# Engineering an antibody Fv against a peptidyl-prolyl cis-trans isomerase

The target is a peptidyl-prolyl cis-trans isomerase from Pseudomonadota: MTSKLQFQDLTIGTGKTAERGALITAHYTGYLPDGTVFDSSHHRGQPFEAVIGTGRVIKGWDVGVLGGEYAQKIGYQAQVENPANLIAMQVGGKRKLIVPSHLAYGERQIGKIPPNSDLTFEIELLDVKTRD

The starting Fv has a heavy chain (HC) and a light chain (LC), each numbered sequentially: VH: QVQLVQSGAEVKKPGASVKVSCKAFGYDFTKSGIHWVRQAPGQGLEWVGWIGNDEWLVNYAQKFQGRVTMTRDTSISTAYMELSRLRSDDTAVYYCARENIETGPLDIWGQGTMVTVSS VL: DIQMTQSPSSVSASVGDRVTIACRASESIDDNLNWYQQRPGKAPQLLIYAANNLQSGVPSRFSGSGSGTDFTLTINSLQPEDFATYYCQQSDHMPLTFGGGTKLEIK

A model of the two together, with the target as the first chain:
């Protein structure tokens, strides 16, 4: 059974748009298929920072944050549900992502995450920094 | 002050495994990822892979998939690279390097660990 | 994967000379190009990041230029300690890839 990345915008952001190679700052909560939280930046008391679109996060985040045009550029459009509707996140936005395991950790067991787990993330984009 | 210190040289036979350690000093180990880069004698630099500031986030060069495992232990500020099913062409100096999270360069390098694979 | 082509593979020069080293990426990497110096028997050290930014502590005789696919490292007024191997490397996306290196030798 092939699954695609699914998304739901909970809040549309109005700030700076995420772009490939930017340093993003985000809060997130990650859920196992049974609804159990496996990780949260809120629990750690500080936001998560990563460079987006460069393979420094799971593929589901690179695609889910940067959107369907990015997915098309890297040949992943067919792996996104309704890719034309997946716009790049803007600061202030909140997005739910349902990430199939092959766009997450695949067959690996990672802490509380069993092999072949589809993961759900709620992501709030807090900041986008580019060098220019 | 900021430095990465690697474990000592290893001599291995084909088919064995090696685990190289990389201990961080002088910065918040939890804020940045660690890359592993190797250099065979007389050759250029070759990227092996990366472990992110999240211990679950890894990315390996295609040629090492299935043979390399990168881990980190935040309690002792140490990253590890384990390479299995060694063969003679894995003979190289293995470097760990810290990534500057904002711009991507490898701004701090360990001293290197020579791994020699010979029958 | 992004191929990084570095030229020349070696260059012979004298103290005081100006040397340029070229690096070409197989596709645009914007300014995500870094330069490293490796002295014999030592680990590489970062010289230039994001195409043209000097790393802290690097002498001003080093400079970088370029964007997109074509990049240049320039060393003005070579010093004895500059005789080393130089590598370009893209950090635009993984897998990270290095140029083949340029060995700078004393003439």
């Amino acid at each position: 059974m092939t699954s695609k990345l699914q998304f739901q915008d909970l809040t549309i952001g109005t700030g700076k748009t995420a772009e490939r190679g930017a340093l993003i700052t985000a809060h997130y909560t990650g859920y196992l298929p049974d609804g159990t939280v496996f990780d949260s930046s809120h629990h750690r008391g500080q936001p998560f920072e990563a460079v987006i679109g460069t393979g420094r996060v799971i593929k589901g985040w690179d695609v889910g944050v940067l959107g369907g045009e990015y997915a098309q550029k890297i040949g992943y459009q067919a792996q996104v549900e309704n890719p034309a509707n997946l716009i790049a996140m803007q600061v202030g936005g909140k997005r739910k992502l349902i990430v199939p395991s092959h766009l997450a950790y695949g067959e690996r067991q990672i802490g509380k995450i069993p092999p072949n787990s589809d993961l759900t993330f709620e992501i709030e984009l807090l900041d986008v920094k580019t060098r220019d | 002050q900021v430095q990465l210190v690697q474990s000592g040289a290893e001599v291995k036979k084909p088919g064995a495994s090696v685990k190289v350690s990389c201990k961080a000093f002088g910065y918040d180990f939890t804020k940045s990822g660690i890359h592993w880069v190797r250099q065979a004698p007389g050759q250029g630099l070759e990227w092996v892979g990366w472990i992110g500031n999240d211990e679950w986030l890894v990315n390996y060069a295609q040629k090492f998939q299935g043979r390399v495992t990168m881990t980190r232990d935040t309690s002792i500020s140490t990253a590890y690279m384990e390479l299995s099913r060694l063969r003679s062409d894995d003979t190289a100096v293995y470097y760990c390097a810290r990534e500057n999270i904002e711009t991507g360069p490898l701004d701090i390098w360990g001293q290197g660990t020579m791994v020699t694979v010979s029958s | 994967d992004i191929q990084m082509t570095q030229s020349p593979s070696s260059v012979s020069a004298s103290v005081g000379d100006r040397v340029t080293i070229a690096c070409r990426a197989s596709e645009s990497i914007d300014d995500n190009l870094n330069w490293y110096q490796q002295r014999p028997g030592k680990a590489p050290q970062l010289l230039i990041y994001a195409a043209n930014n000097l790393q802290s502590g690097v002498p001003s005789r080093f400079s970088g230029s370029g964007s997109g696919t074509d990049f240049t490292l320039t060393i003005n007024s070579l010093q004895p300690e500059d005789f080393a191997t130089y590598y370009c490397q893209q950090s635009d996306h993984m897998p990270l890839t290095f140029g083949g290196g340029t060995k700078l030798e004393i003439k």

All structures and changes in binding described here are computed predictions, not laboratory measurements.

## The light-chain loops and their surroundings

Round 1 makes the change LC D92Y, which is predicted to be severely damaging. The aspartate forms a salt bridge with target R20 and also hydrogen-bonds to it through the backbone. Tyrosine is bulky and uncharged, so losing the charge pair is a plausible cause, although the variant cannot be placed reliably on the target.

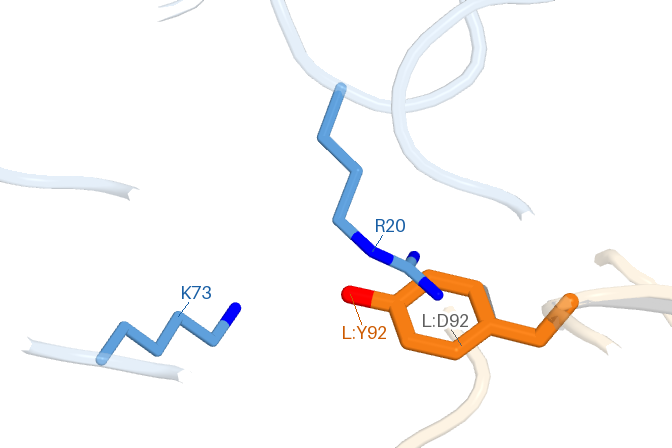
LC D92Y is overlaid on the earlier pose, with the old side chain gray, the new one orange, and target R20 and K73 blue. Only one of the repeated predictions is pictured each time, with dashes for its possible hydrogen bonds; only those that persist from model to model count as bonds in the text.

Round 2 combines HC I101L with LC H93D, and the pair is predicted to be tolerated. HC I101 lies against target L23 and E49, whereas leucine keeps only L23. LC D93 merely grazes target T54, where the histidine rested. Hydrogen bonds from HC N59 and LC M94 to the target backbone also disappear, with no evident net cost. Neither change is kept.

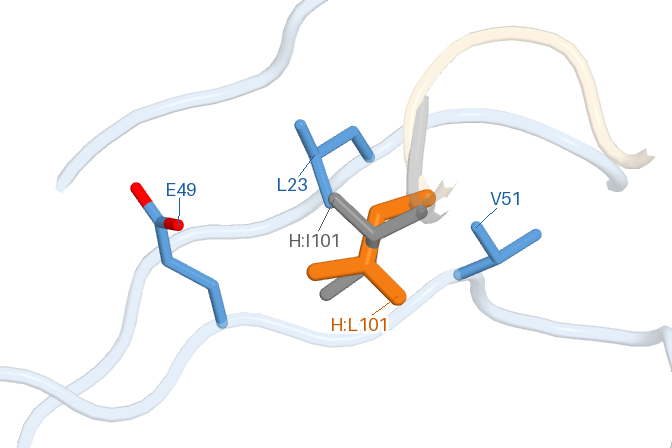
HC I101L is shown with target L23, E49 and V51.

Round 3 tries LC M94Q, giving what is expected to be a weaker binder. Methionine covers target G55 and R56 while its backbone hydrogen-bonds to that of T54. A polar amide may suit this surface less well, but the variant's modelled position is too uncertain to tell.

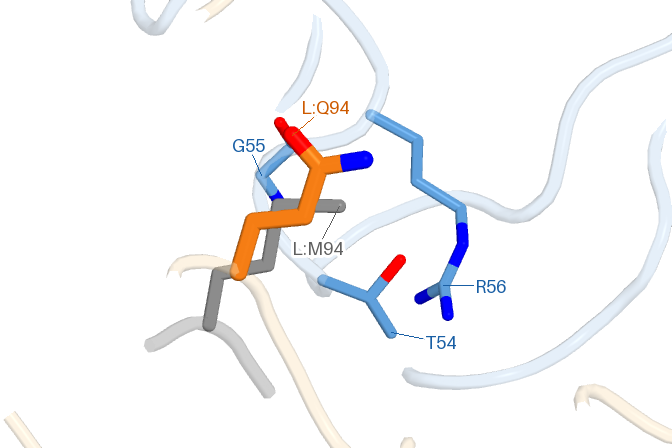
LC M94Q appears beside target T54, G55 and R56.

In round 4, LC H93L is favored by the calculation and becomes the running best. Both histidine and leucine rest against target T54. Leucine might fit the threonine's methyl group more comfortably, but the contacts alone do not explain the gain.

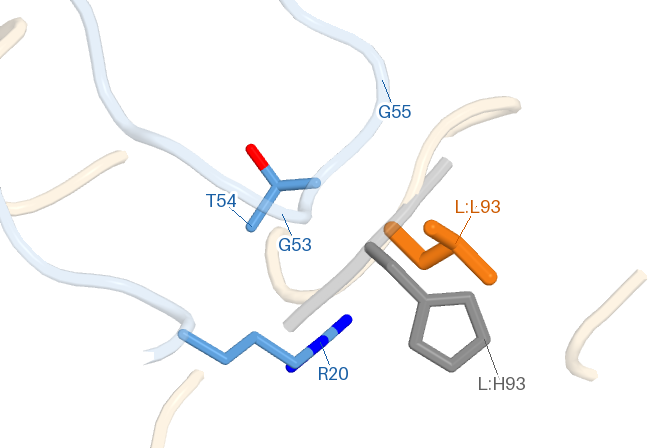
LC H93L is drawn with target R20, G53, T54 and G55.

Round 5 pairs HC V58I with LC N32D, and predicted binding is about the same. HC 58 remains at the fringe, brushing target Y105 and I110 instead of R108. LC 32 exchanges a hydrogen bond to target R131 for a salt bridge, perhaps adding little because LC D31 pairs with that arginine from the start. The running best stands.

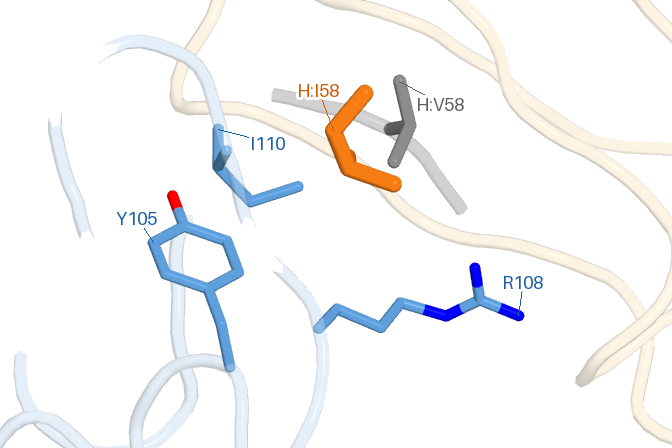
HC V58I is shown near target Y105, R108 and I110.

Round 6 introduces LC S91G, which the calculation disfavors. The backbone hydrogen bond to target R56 survives, so no lost contact accounts for the result. Glycine allows more backbone conformations than serine and may loosen the loop.

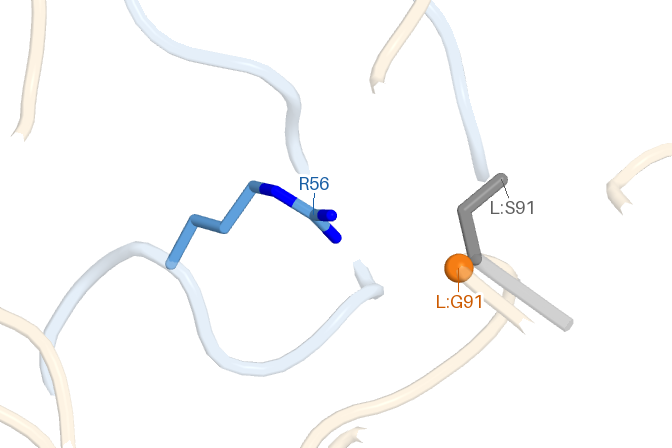
LC S91G appears with target R56.

## CDR-H2 and the target's aromatic residues

Round 7 makes HC W56F and LC M94L, which together are predicted to be advantageous. In the running best, the tryptophan hydrogen-bonds to target D39 and lies against D39 and Y105. Phenylalanine gives up that bond but contacts target F38, D39, I110 and I113, and its backbone hydrogen-bonds to Y105. LC L94 preserves the methionine's contacts with target T54, G55 and R56. Both changes are carried forward, though neither can be credited alone.

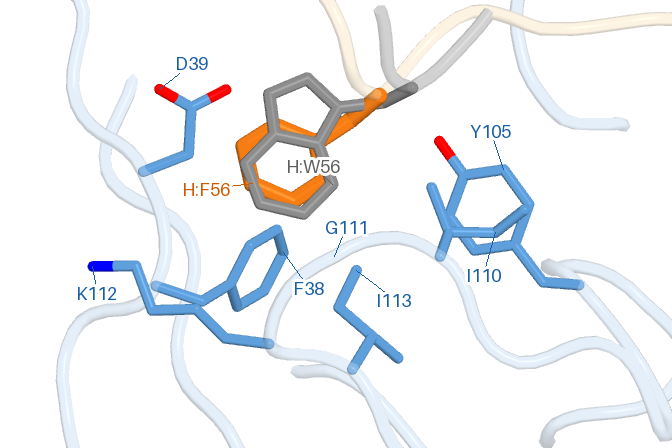
HC W56F is drawn among target F38, D39, Y105, I110 and I113.

Round 8 applies HC F56W with HC P105A, a combination predicted to be neutral. Tryptophan now hydrogen-bonds to target Y28 and D39 and reaches W61 and F121. Meanwhile HC N53 loses its packing against target F48, and HC D54 its bond to Y28, so gains and losses may cancel. Neither residue at HC 105 touches the target consistently. The running best retains HC F56 and P105.

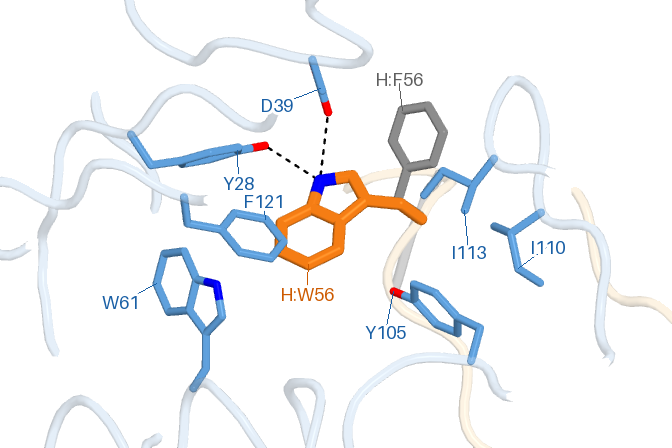
HC F56W is shown with target Y28, D39, W61, Y105 and F121.

In round 9, HC V58M is predicted to be tolerated, without benefit. Valine only skims target R108 and I110, while the longer methionine settles against Y105 and I110. The cost of ordering a flexible side chain may offset the added contact, and valine stays.

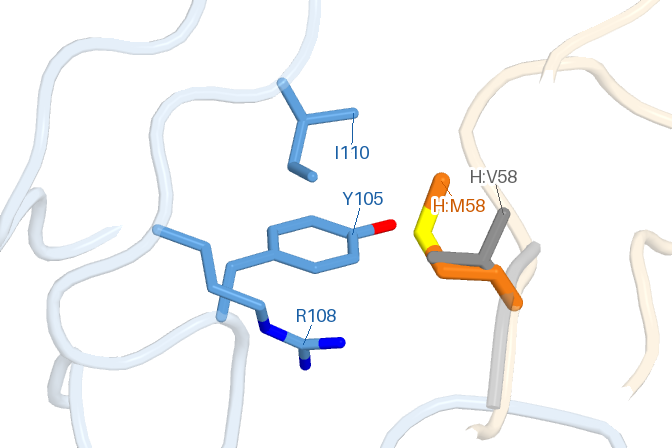
HC V58M appears beside target Y105, R108 and I110.

## Around the target's arginines

Round 10 brings together HC T103W, LC S91I and LC L93S, and the result is expected to be a much weaker binder. The tryptophan gains packing against target R131. However, LC I91 loses the backbone hydrogen bond to target R56, and the small LC S93 no longer rests on T54. The light-chain losses are plausible causes, but the three effects cannot be separated.

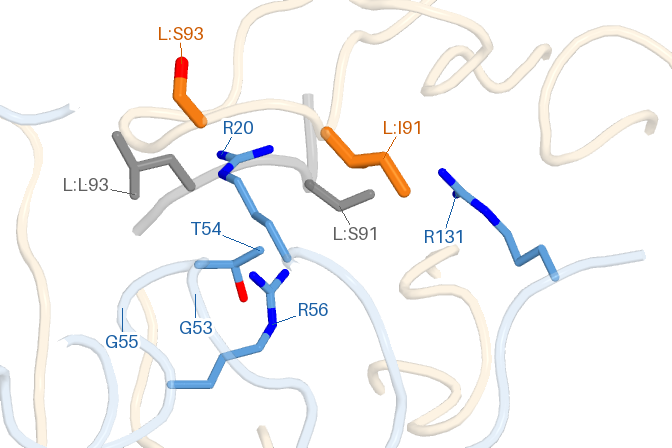
LC L93S and S91I are drawn with target R20, T54, R56 and R131.

Round 11 tests HC D54N, HC I101L and LC L93N, leaving predicted binding essentially unchanged. HC D54 hydrogen-bonds to target Y28 and pairs with R44, but sits near the like charge of D39. Asparagine keeps the hydrogen bond and removes that repulsion, while HC E55 takes over the salt bridge. HC L101 again loses target E49, and LC N93 still lies against T54, so that contact does not require leucine. None of the changes is kept.

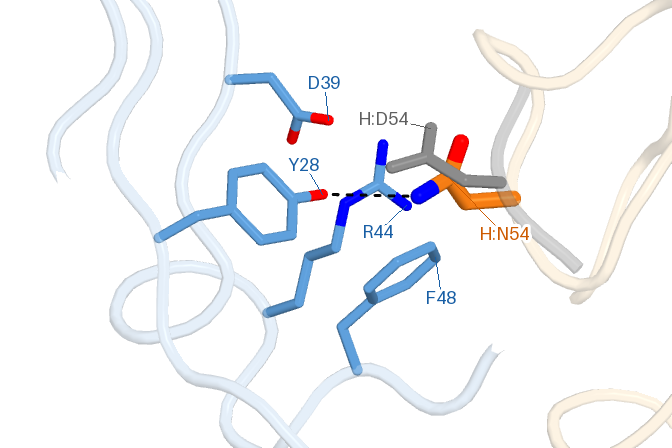
HC D54N is shown with target Y28, D39, R44 and F48.

In round 12, HC T30I, HC E99D and LC A50V are together strongly disfavored by the calculation. HC E99 both lies along target R56 and forms a salt bridge with it, whereas the shorter aspartate keeps only the bridge. HC 30 still just brushes target Q46, LC V50 gains contact with R131, and HC N53 loses its packing against F48. Reduced contact with target R56 may matter, although no variant isolates it.

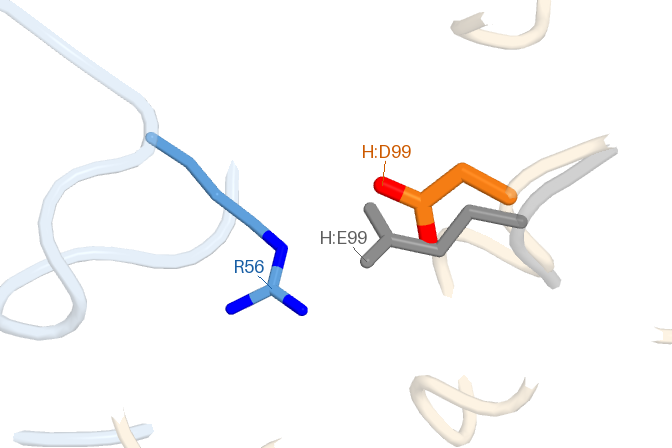
HC E99D appears with target R56.

## CDR-H2 positions 53 to 56

Round 13 combines HC D54E and HC F56L, which are predicted to be tolerated. Glutamate keeps the salt bridge to target R44 and adds contact with F48, shedding both the Y28 bond and the close approach to D39. Leucine retains the phenylalanine's contacts except target I113, suggesting that an aliphatic group can do much of the ring's work. The running best is unchanged.

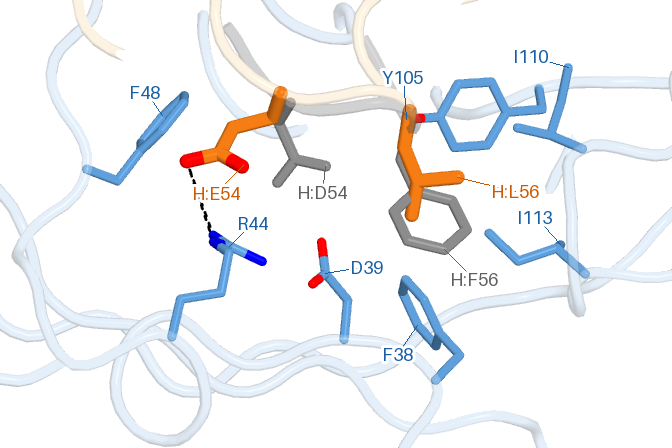
HC F56L and D54E are drawn with target F38, D39, R44, F48, Y105 and I110.

Round 14 makes HC E55G, and the calculation disfavors it heavily. Glutamate only grazes target I110 and glycine has no lasting contact, so direct interactions explain little. Nearby HC N53 loses its packing against target F48, which hints that glycine alters the shape of the loop.

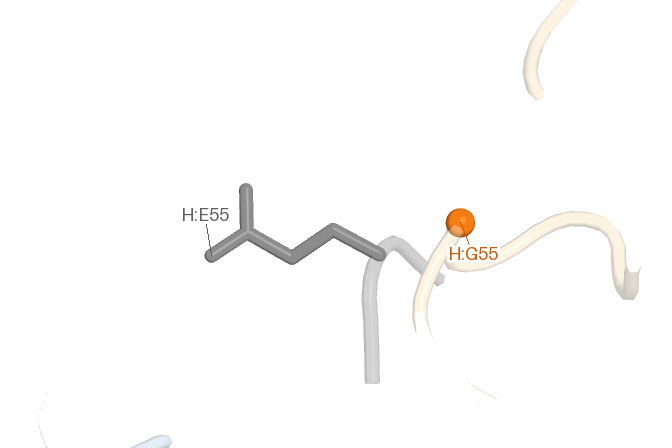
HC E55G is shown with no target residue close enough to draw.

Round 15 introduces HC N53Q, HC F56W and LC L93E, a set predicted to be damaging. HC Q53 stays against target F48 but lacks the asparagine's bond to the E49 backbone. Tryptophan hydrogen-bonds to target Y28 and D39 amid the aromatic residues, and HC V58 gains contact with Y105 and I110. LC E93 forms a salt bridge with target R20 while LC D92 loses its backbone bond to it, so the new charge may disturb an existing arrangement.

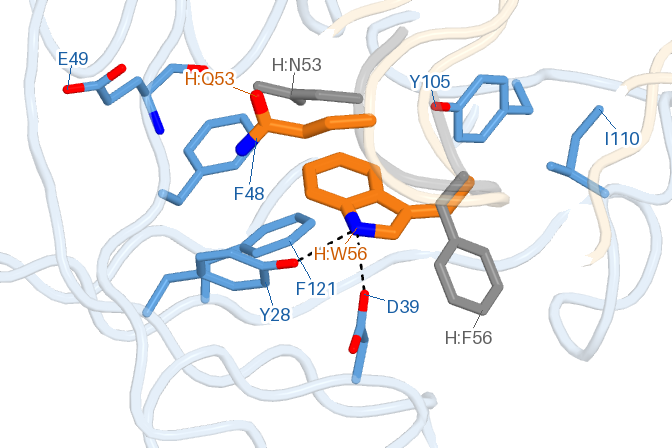
HC F56W and N53Q appear with target Y28, D39, F48, E49, Y105 and F121.

Round 16 introduces HC N53Q, HC D54A and HC F56W, a set predicted to be advantageous, and this becomes the running best. Here HC Q53 holds both target F48 and the E49 backbone. Tryptophan hydrogen-bonds to target Y28 and D39 and also contacts F38, I58, W61, Y105 and F121, while HC V58 meets I110. Alanine gives up the aspartate's bonds to target Y28 and R44 but removes a negative charge near D39, possibly helping tryptophan settle. This variant differs from that of round 15 at both HC 54 and LC 93, so alanine cannot take sole credit.

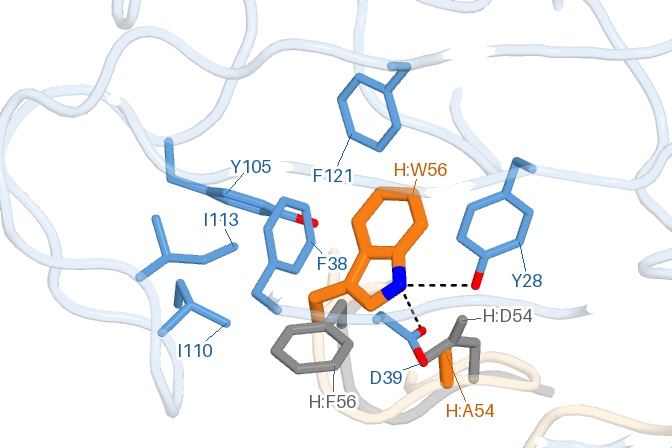
HC F56W and D54A are shown with target Y28, F38, D39, Y105, I110 and F121.

## The interface as a whole

The round 16 design is the best overall and is expected to be a much stronger binder than the start. It carries HC N53Q, HC D54A, LC H93L and LC M94L, with HC 56 back at its starting tryptophan.

Its sequence is: VH: QVQLVQSGAEVKKPGASVKVSCKAFGYDFTKSGIHWVRQAPGQGLEWVGWIGQAEWLVNYAQKFQGRVTMTRDTSISTAYMELSRLRSDDTAVYYCARENIETGPLDIWGQGTMVTVSS VL: DIQMTQSPSSVSASVGDRVTIACRASESIDDNLNWYQQRPGKAPQLLIYAANNLQSGVPSRFSGSGSGTDFTLTINSLQPEDFATYYCQQSDLLPLTFGGGTKLEIK

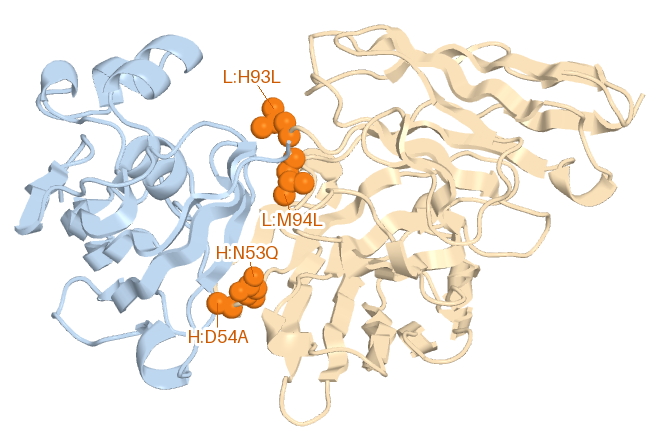
The whole complex is shown with the target pale blue, the binder pale orange, and side chains that differ from the start as orange spheres.

The predictions favor a large hydrophobic side chain at HC 56, facing the target's aromatic cluster. Phenylalanine and leucine are both accommodated, while the best combination has tryptophan there, a small uncharged residue at HC 54 and an amide at HC 53 reaching target F48 and E49.

Along target T54 to R56, they favor leucines at LC 93 and 94, although LC 93 also accepts some polar residues. The favored designs meet the target's arginines with acidic partners: LC D92 for R20, HC E99 for R56 and LC D31 for R131. Of these, only LC D92 is tested alone.

The calculations argue against tyrosine at LC 92, glutamine at LC 94, and glycine at HC 55 or LC 91, even though the side chains glycine replaces make little direct contact. With less certainty, because other changes accompany them, they also discourage a shorter acid at HC 99, a bulky residue at LC 91, and serine or glutamate at LC 93. Extra packing at HC 58 or another salt bridge to target R131 brings no evident predicted gain.